The binder covered a patch of the response regulator receiver domain-containing protein from Tranquillimonas alkanivorans, made up of one helix face, a neighboring strand and their flanking residues. The middle of this surface was largely hydrophobic, with charged and polar groups around the rim.

Target sequence: MGICRSVVIVEDNVLIALDLADHCEELGLHVMAVAHSAAQARERFAGLRPDAVLSDLELGAGPDGADAVRELRAELPEIRVVFITAATRRASLERMMALRPDAVLRKPVRRAELAEALGVTLLRPSR

Starting sequence of the 85-residue binder: SDEERRELERKIAEARRLLRELERRIDEAGGEGSPDMRIFARELRRQIENVRRELERAEDDEEVRELAQKARRLMILLEAFFLPQ

Here is the predicted structure of the unmutated complex.
């Protein structure tokens, strides 16, 4: 588990995605790709090796953020997973927690919370 | 370098082309379009025009590289939410 320098974002709300991307830039992180659905994530993230994924849990109709993260984890088992959610449905939360995310943040997301979840300020394992 | 500046200029032009098309489609949708998409397009326009203006004043390669990162991020957002699936 190294220092987080790059991320991908899964979020279907255009303004939330913009806000997350702005936060990442302010934290010095490289946003490699953004996807608005699990299907788009499969296409756009193919071949990328980000340090972390930021994903909303609920992505409208169809596969959700847990589906997107599960596929990404299959290719990148060590990827840091941060869920960002307003979701309260038990089934969704159970699917999310089964993926053992590194953090779960509630909307709206503050920059400081995101920095903490991604370990941006100081990472102890690499020292 | 001159190559890095030229590449950024091409990326800015591409982003501006996509944004014009997005803006056109938003106008065609009128009141039936998403208010969030109007805000998104307005903010992206502001940011890309700022990148363009700052590039005109950039004096060294580090400034150009920082602007290129901003332009790349704007293209990533446009591609995620505007391009067809």
């Amino acid at each position: 588990m190294g220092i987080c320098r790059s991320v991908v974002i899964v979020e279907d709300n255009v303004l939330i995605a913009l806000d997350l991307a702005d936060h990442c830039e302010e934290l010095g992180l490289h946003v490699m790709a953004v996807a608005h659905s699990a299907a788009q994530a499969r296409e756009r993230f193919a071949g990328l090796r980000p340090d972390a994924v930021l994903s909303d849990l609920e992505l409208g109709a169809g596969p959700d953020g847990a589906d997107a993260v599960r596929e990404l984890r299959a290719e990148l088992p060590e990827i840091r997973v941060v869920f960002i959610t307003a979701a309260t449905r038990r089934a969704s939360l159970e699917r999310m927690m089964a993926l053992r995310p590194d953090a779960v943040l509630r909307k709206p997301v503050r920059r400081a919370e995101l920095a903490e979840a991604l370990g941006v300020t100081l990472l102890r394992p690499s020292r | 370098s001159d190559e890095e500046r030229r590449e950024l200029e091409r990326k800015i032009a591409e982003a501006r082309r996509l944004l014009r098309e997005l803006e056109r489609r938003i106008d065609e949708a009128g009141g039936e379009g998403s208010p969030d998409m109007r805000i998104f397009a307005r903010e992206l326009r502001r940011q890309i025009e700022n990148v363009r203006r700052e590039l005109e004043r950039a004096e060294d390669d580090e400034e150009v590289r920082e602007l290129a990162q901003k332009a790349r991020r704007l293209m990533i957002l446009l591609e995620a939410f505007f391009l067809p699936q």

The binder's second helix lay against the target's Val14, Leu15 and Leu18, while its third reached from the target's Glu25 across Val34 to Arg44. All structures were predicted, and every judgment of binding was calculated from them, with nothing measured. Each design was built on and compared with the incumbent, the best sequence so far. Below, mutated residues are the binder's and their contact partners are the target's.

The first design combined E43L and I76W. Glu43 had rested on Leu18, and Ile76 on the strand around Met32, Ala33 and Val34. The result was a large predicted loss. The model could not place the binder reliably, perhaps because tryptophan was too bulky to lie against the strand.

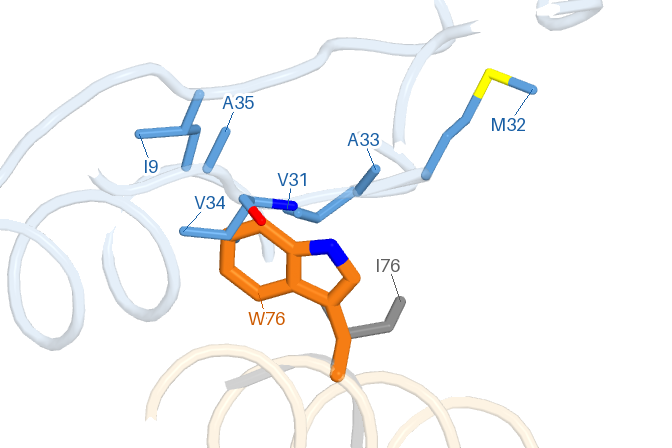
I76W overlaid on the incumbent's pose near Met32, Ala33 and Val34, with the old side chain gray, the new one orange and target residues blue. In every panel, a dashed line is a polar contact in that particular model; only those that persist from model to model count as bonds in the text.

D36E and L77N changed an aspartate touching Leu15 and a leucine touching Leu18 and Ala21. Affinity was expected to fall sharply, and no dependable complex emerged. An amide on that hydrophobic face may have given up water without finding hydrogen-bond partners.

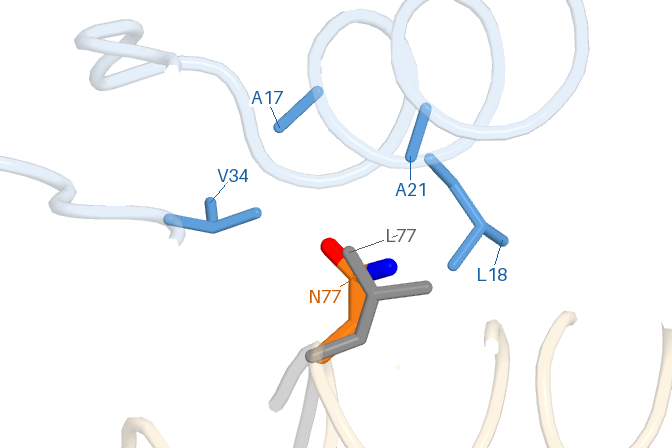
L77N beside the target's Leu18 and Ala21.

Next, I39V shortened a side chain lying on Leu15, and L77F enlarged the one on Leu18 and Ala21. The pair was computed to be strongly unfavorable. Val39 kept its contact, Phe77 added Ala17 and Val34, and the binder's Asp36 gained a hydrogen bond to Asn13. However, the binder's Ala80 lost Val34, and its Phe81 lost Asp12 and Ala17, suggesting that the new ring displaced its neighbors.

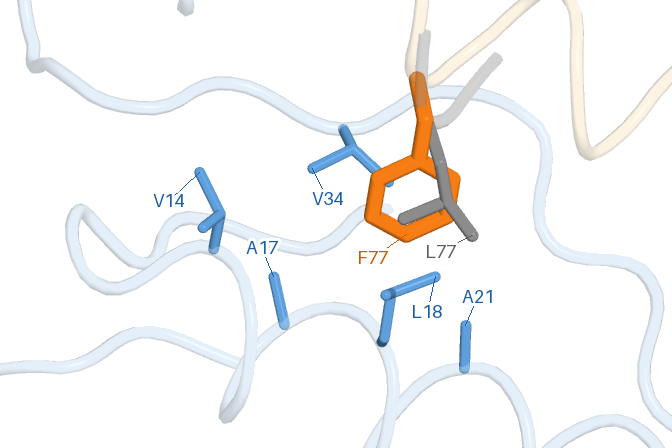
L77F among the target's Ala17, Leu18, Ala21 and Val34.

D36Q altered the contact with Leu15, while I76V trimmed the isoleucine on Met32, Ala33 and Val34. A steep predicted loss followed, leaving the binding mode uncertain. Valine may have covered too little of the strand, though removing the aspartate could also have mattered.

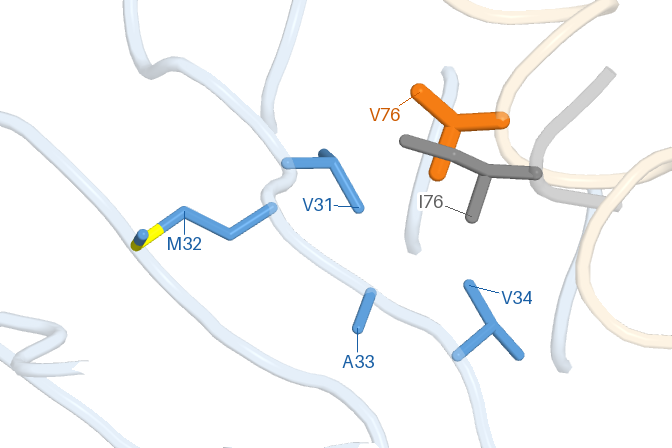
I76V against the target's Met32, Ala33 and Val34.

D36L put leucine in place of the aspartate on Leu15, and Q85E changed the terminal glutamine, which had no stable partner. This design was expected to reduce affinity greatly. Leu36 touched Val14 as well as Leu15, and Glu85 grazed the target's His36, Gln40 and Glu43. A Val34 contact passed from the binder's Phe81 to its Leu77. Repulsion between the two glutamates was possible, but the contacts offered no clear explanation.

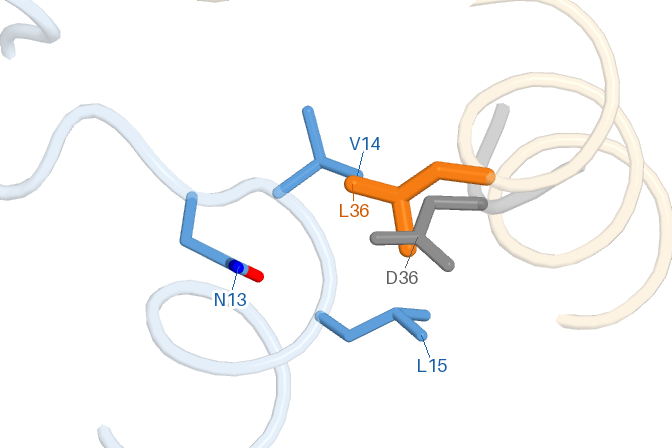
D36L near the target's Val14 and Leu15.

A80R came with Q85N at the free terminus. Ala80 had sat on Val34, with its backbone hydrogen-bonded to Gln40. The computed effect was heavily unfavorable, and the binder's position became unclear. Arginine probably lacked room there and would have brought positive charge near the target's Arg44.

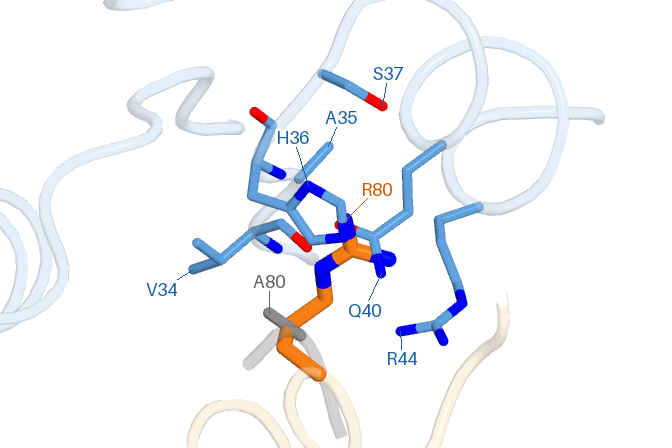
A80R overlaid on the incumbent's pose near Val34, Gln40 and Arg44.

D36Y placed a ring where aspartate had met Leu15, and I76L rearranged the side chain on Met32, Ala33 and Val34. Predicted affinity dropped a long way, with no trustworthy pose. Leucine matches isoleucine in size but branches farther from the backbone, so either its shape or the added tyrosine could have been responsible.

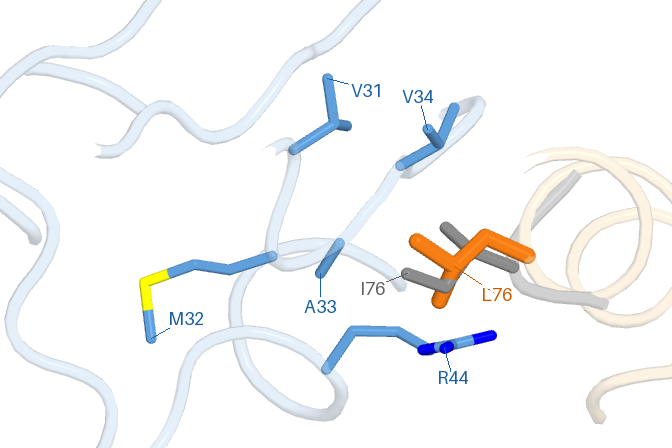
I76L beside the target's Met32, Ala33 and Val34.

L77I and A80L changed two hydrophobic residues, the first touching Leu18 and Ala21, the second Val34 and Gln40. They produced a major predicted loss and no settled arrangement. Both remained nonpolar, which suggested that fit mattered here as well as hydrophobicity.

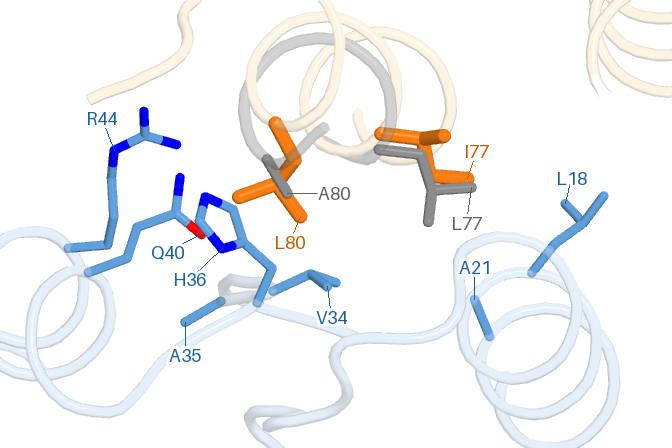
A80L and L77I overlaid on the incumbent's pose near Leu18, Ala21 and Val34.

D36Y and A80Y introduced tyrosines where small residues had met Leu15 and Val34, respectively. The combination was computed to be very unfavorable and could not be docked with confidence. Like arginine and leucine, tyrosine may have overfilled the space at position 80.

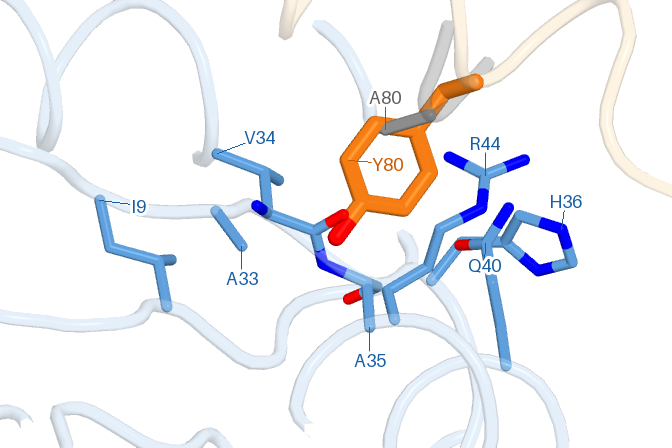
A80Y overlaid on the incumbent's pose near Val34, His36 and Gln40.

R73K changed an arginine that lay on Ala21 and Glu25 and formed salt bridges with Asp22 and Glu25. Alongside it, F81N replaced a ring touching Asp12, Asn13, Val14, Ala17, Val34 and His36. Much weaker binding was predicted, without a reliable structure. Lysine preserved the charge, so the missing ring seemed the likelier cause.

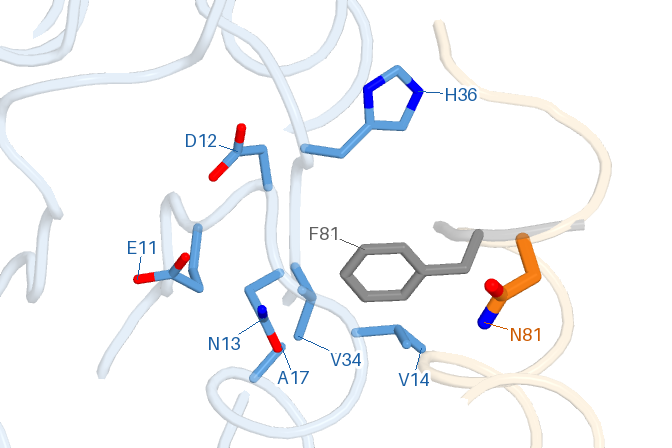
F81N overlaid on the incumbent's pose near Val14, Ala17 and His36.

L77F, at the contact with Leu18 and Ala21, was then paired with E79S, where the glutamate's backbone had bonded to Arg44. This was expected to reduce affinity substantially. Ser79 kept that bond and added another to Arg44. Phe77 again reached Ala17 and Val34, with the same gain at binder position 36 and the same losses at 80 and 81. The repeated pattern pointed to crowding by the ring.

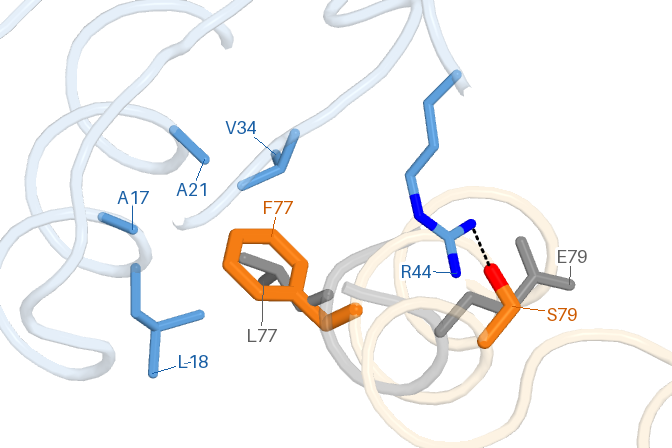
L77F and E79S with the target's Leu18, Ala21, Val34 and Arg44.

E43H replaced the glutamate on Leu18, and K70S a lysine that only brushed Glu25. The predicted loss was severe, and the complex was poorly defined. Removing positive charge near an acidic patch may have hurt, but these modest contacts did not explain so large an effect.

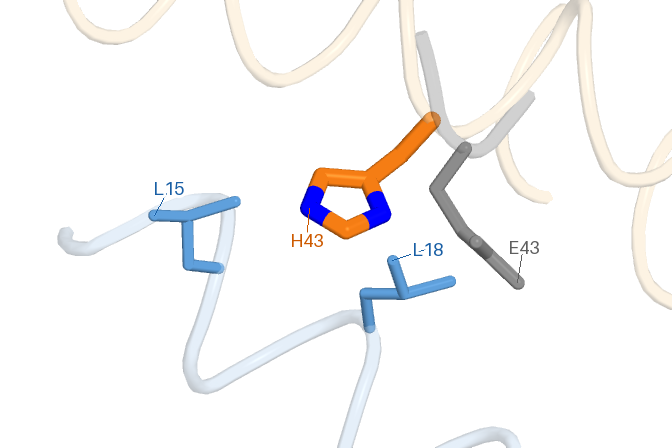
E43H near the target's Leu15 and Leu18.

R73W exchanged the arginine bridging Asp22 and Glu25, while A80Y enlarged the alanine on Val34. Together they were computed to be deeply unfavorable, with no credible placement. Tryptophan cannot form salt bridges, and tyrosine may again have been too large.

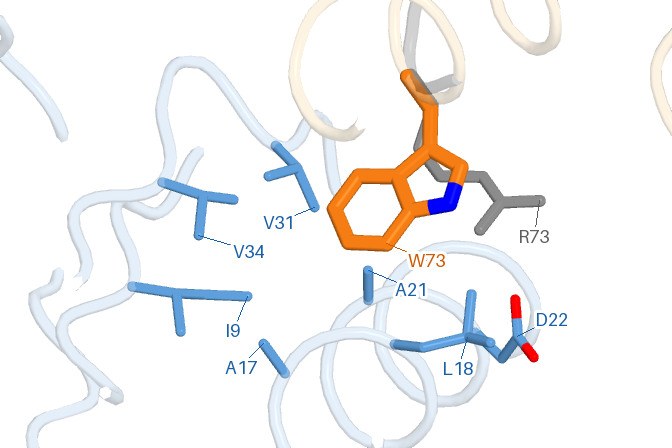
R73W overlaid on the incumbent's pose near Leu18, Ala21 and Asp22.

K70R changed the lysine at the edge of Glu25, and F81W expanded the ring between Val14, Val34 and His36. The outcome was a predicted loss, though a less drastic one. Arg70 formed a salt bridge with Glu25, and the backbone of the binder's Ala80 bonded to His36. Trp81 retained every partner except Asn13. A poorer fit of the larger ring may have outweighed the new bonds.

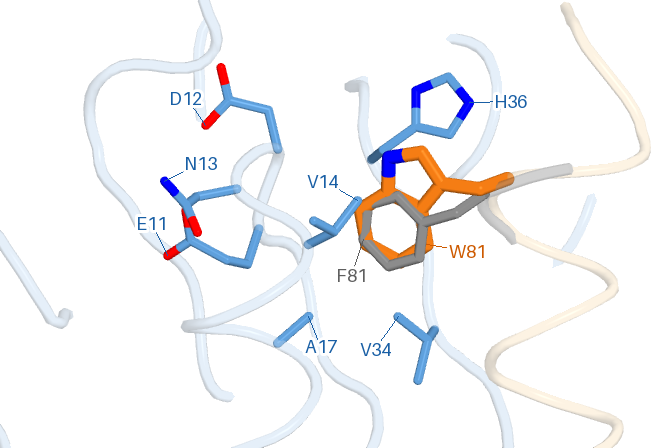
F81W among the target's Asp12, Val14, Ala17, Val34 and His36.

G33D changed a loop glycine with no lasting target contact, and Q47R a glutamine just within reach of Leu18 and Asp22. The pair was expected to enhance affinity and became the incumbent. Asp33 still had no steady partner, but Arg47 lay on Leu18 and formed a salt bridge with Asp22. Arginine's long stem and charged tip suited this boundary between hydrophobic and acidic surface, a plausible though unisolated source of the gain. Meanwhile, the binder's Arg73 lost Ala21, and its Phe81 lost Val34.

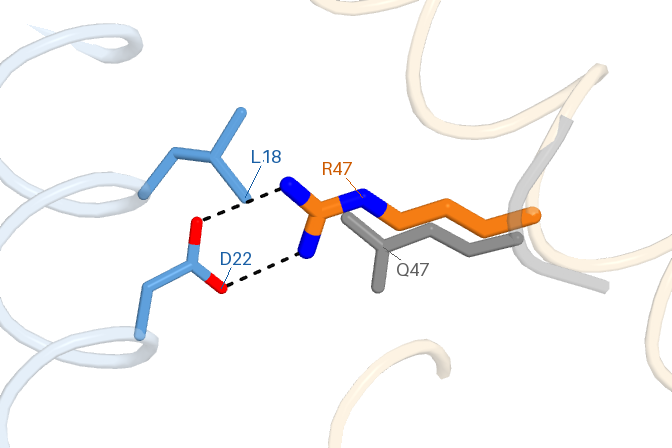
Q47R beside the target's Leu18 and Asp22.

On that background, F40L replaced a ring on Val14 and Leu18, and F81W one spanning Asp12, Asn13, Val14, Ala17 and His36. A large predicted loss resulted, and the pose became doubtful. Both phenylalanines had touched Val14, so changing them together may have undone the packing around it.

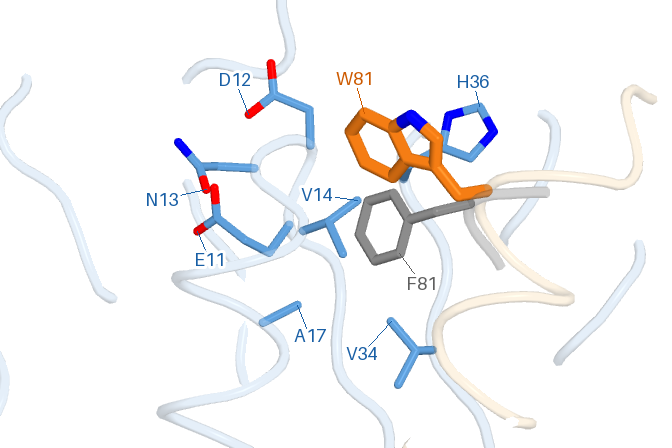
F81W near the target's Val14, Ala17 and His36.

L44M changed a leucine that by then only skimmed Leu18, and F82Y a loop residue without a steady partner. This design was computed to be favorable and took over as incumbent, retaining G33D and Q47R. Neither new residue added contacts. The binder's Phe40 and Glu43 lost Leu18, and its Phe81 lost Asp12, leaving the gain unexplained by the contacts.

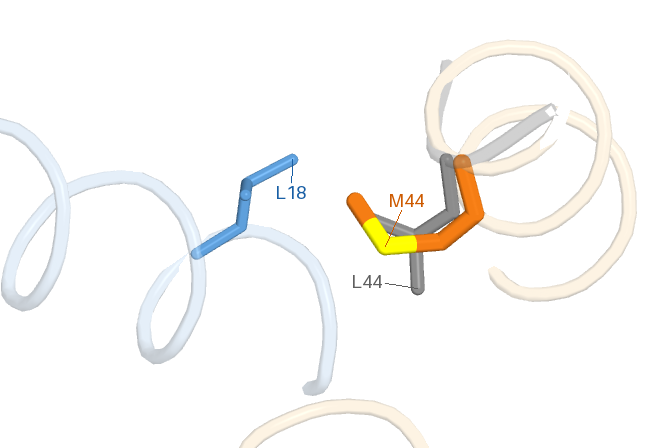
L44M next to the target's Leu18.

R72I replaced an arginine hydrogen-bonded to His30 and the backbone of Val31, while I76L changed the isoleucine on Ala33 and Val34. Affinity was expected to decline steeply. Ile72 had no stable contact, Leu76 only grazed Val31 and Met32, and the binder's Gln85 left His36. Losing both hydrogen bonds and packing probably loosened the hold on the strand.

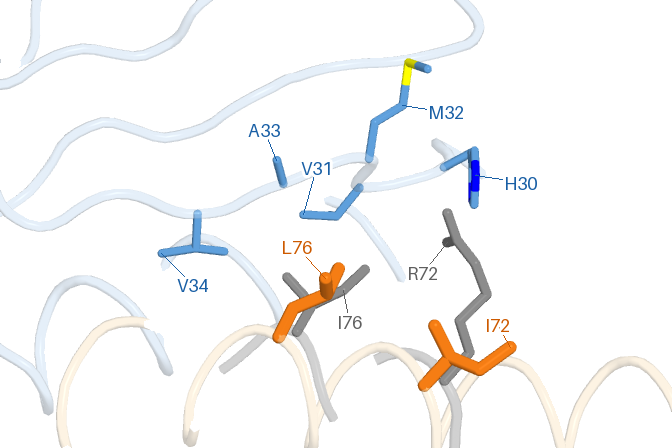
I76L and R72I along the target's His30 to Val34.

The best design therefore carried G33D, L44M, Q47R and F82Y. It had a confidently modelled interface and a large predicted gain over the start.

Final sequence: SDEERRELERKIAEARRLLRELERRIDEAGGEDSPDMRIFAREMRRRIENVRRELERAEDDEEVRELAQKARRLMILLEAFYLPQ

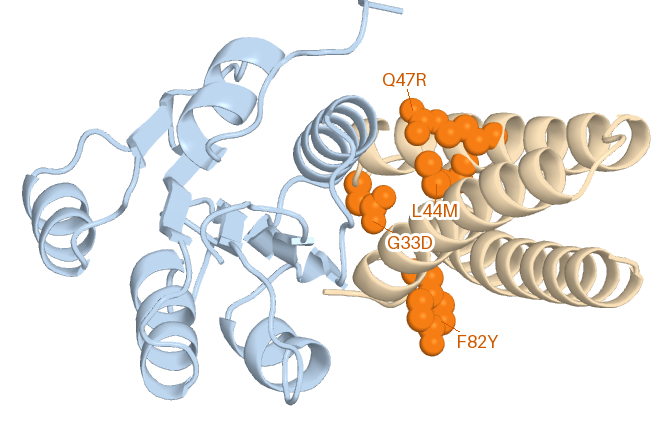
The final complex, with the target pale blue, the binder pale orange and the side chains changed from the start as orange spheres.

The predictions favored a closely fitted hydrophobic center on the binder: Phe40 on the target's Val14, Ile76 on Ala33 and Val34, Leu77 on Leu18 and Ala21, a small Ala80 on Val34, and Phe81 against Val14, Ala17 and His36. Binder residues Asp36 and Ile39 covered the target's Leu15. At the rim, the models favored binder arginines at 47 for the target's Asp22, at 73 for Glu25, and at 72 for His30 and the Val31 backbone. The backbone of binder positions 79 and 80 bonded to the target's Arg44 and Gln40.

The predictions argued against enlarging position 80, replacing Asp36, and resizing or reshaping 76, 77 or 81, even where that added contacts. Because mutations always came in pairs, each single-position preference remained an inference. Both predicted gains came from leaving the center intact and changing residues that had made little or no contact with the target.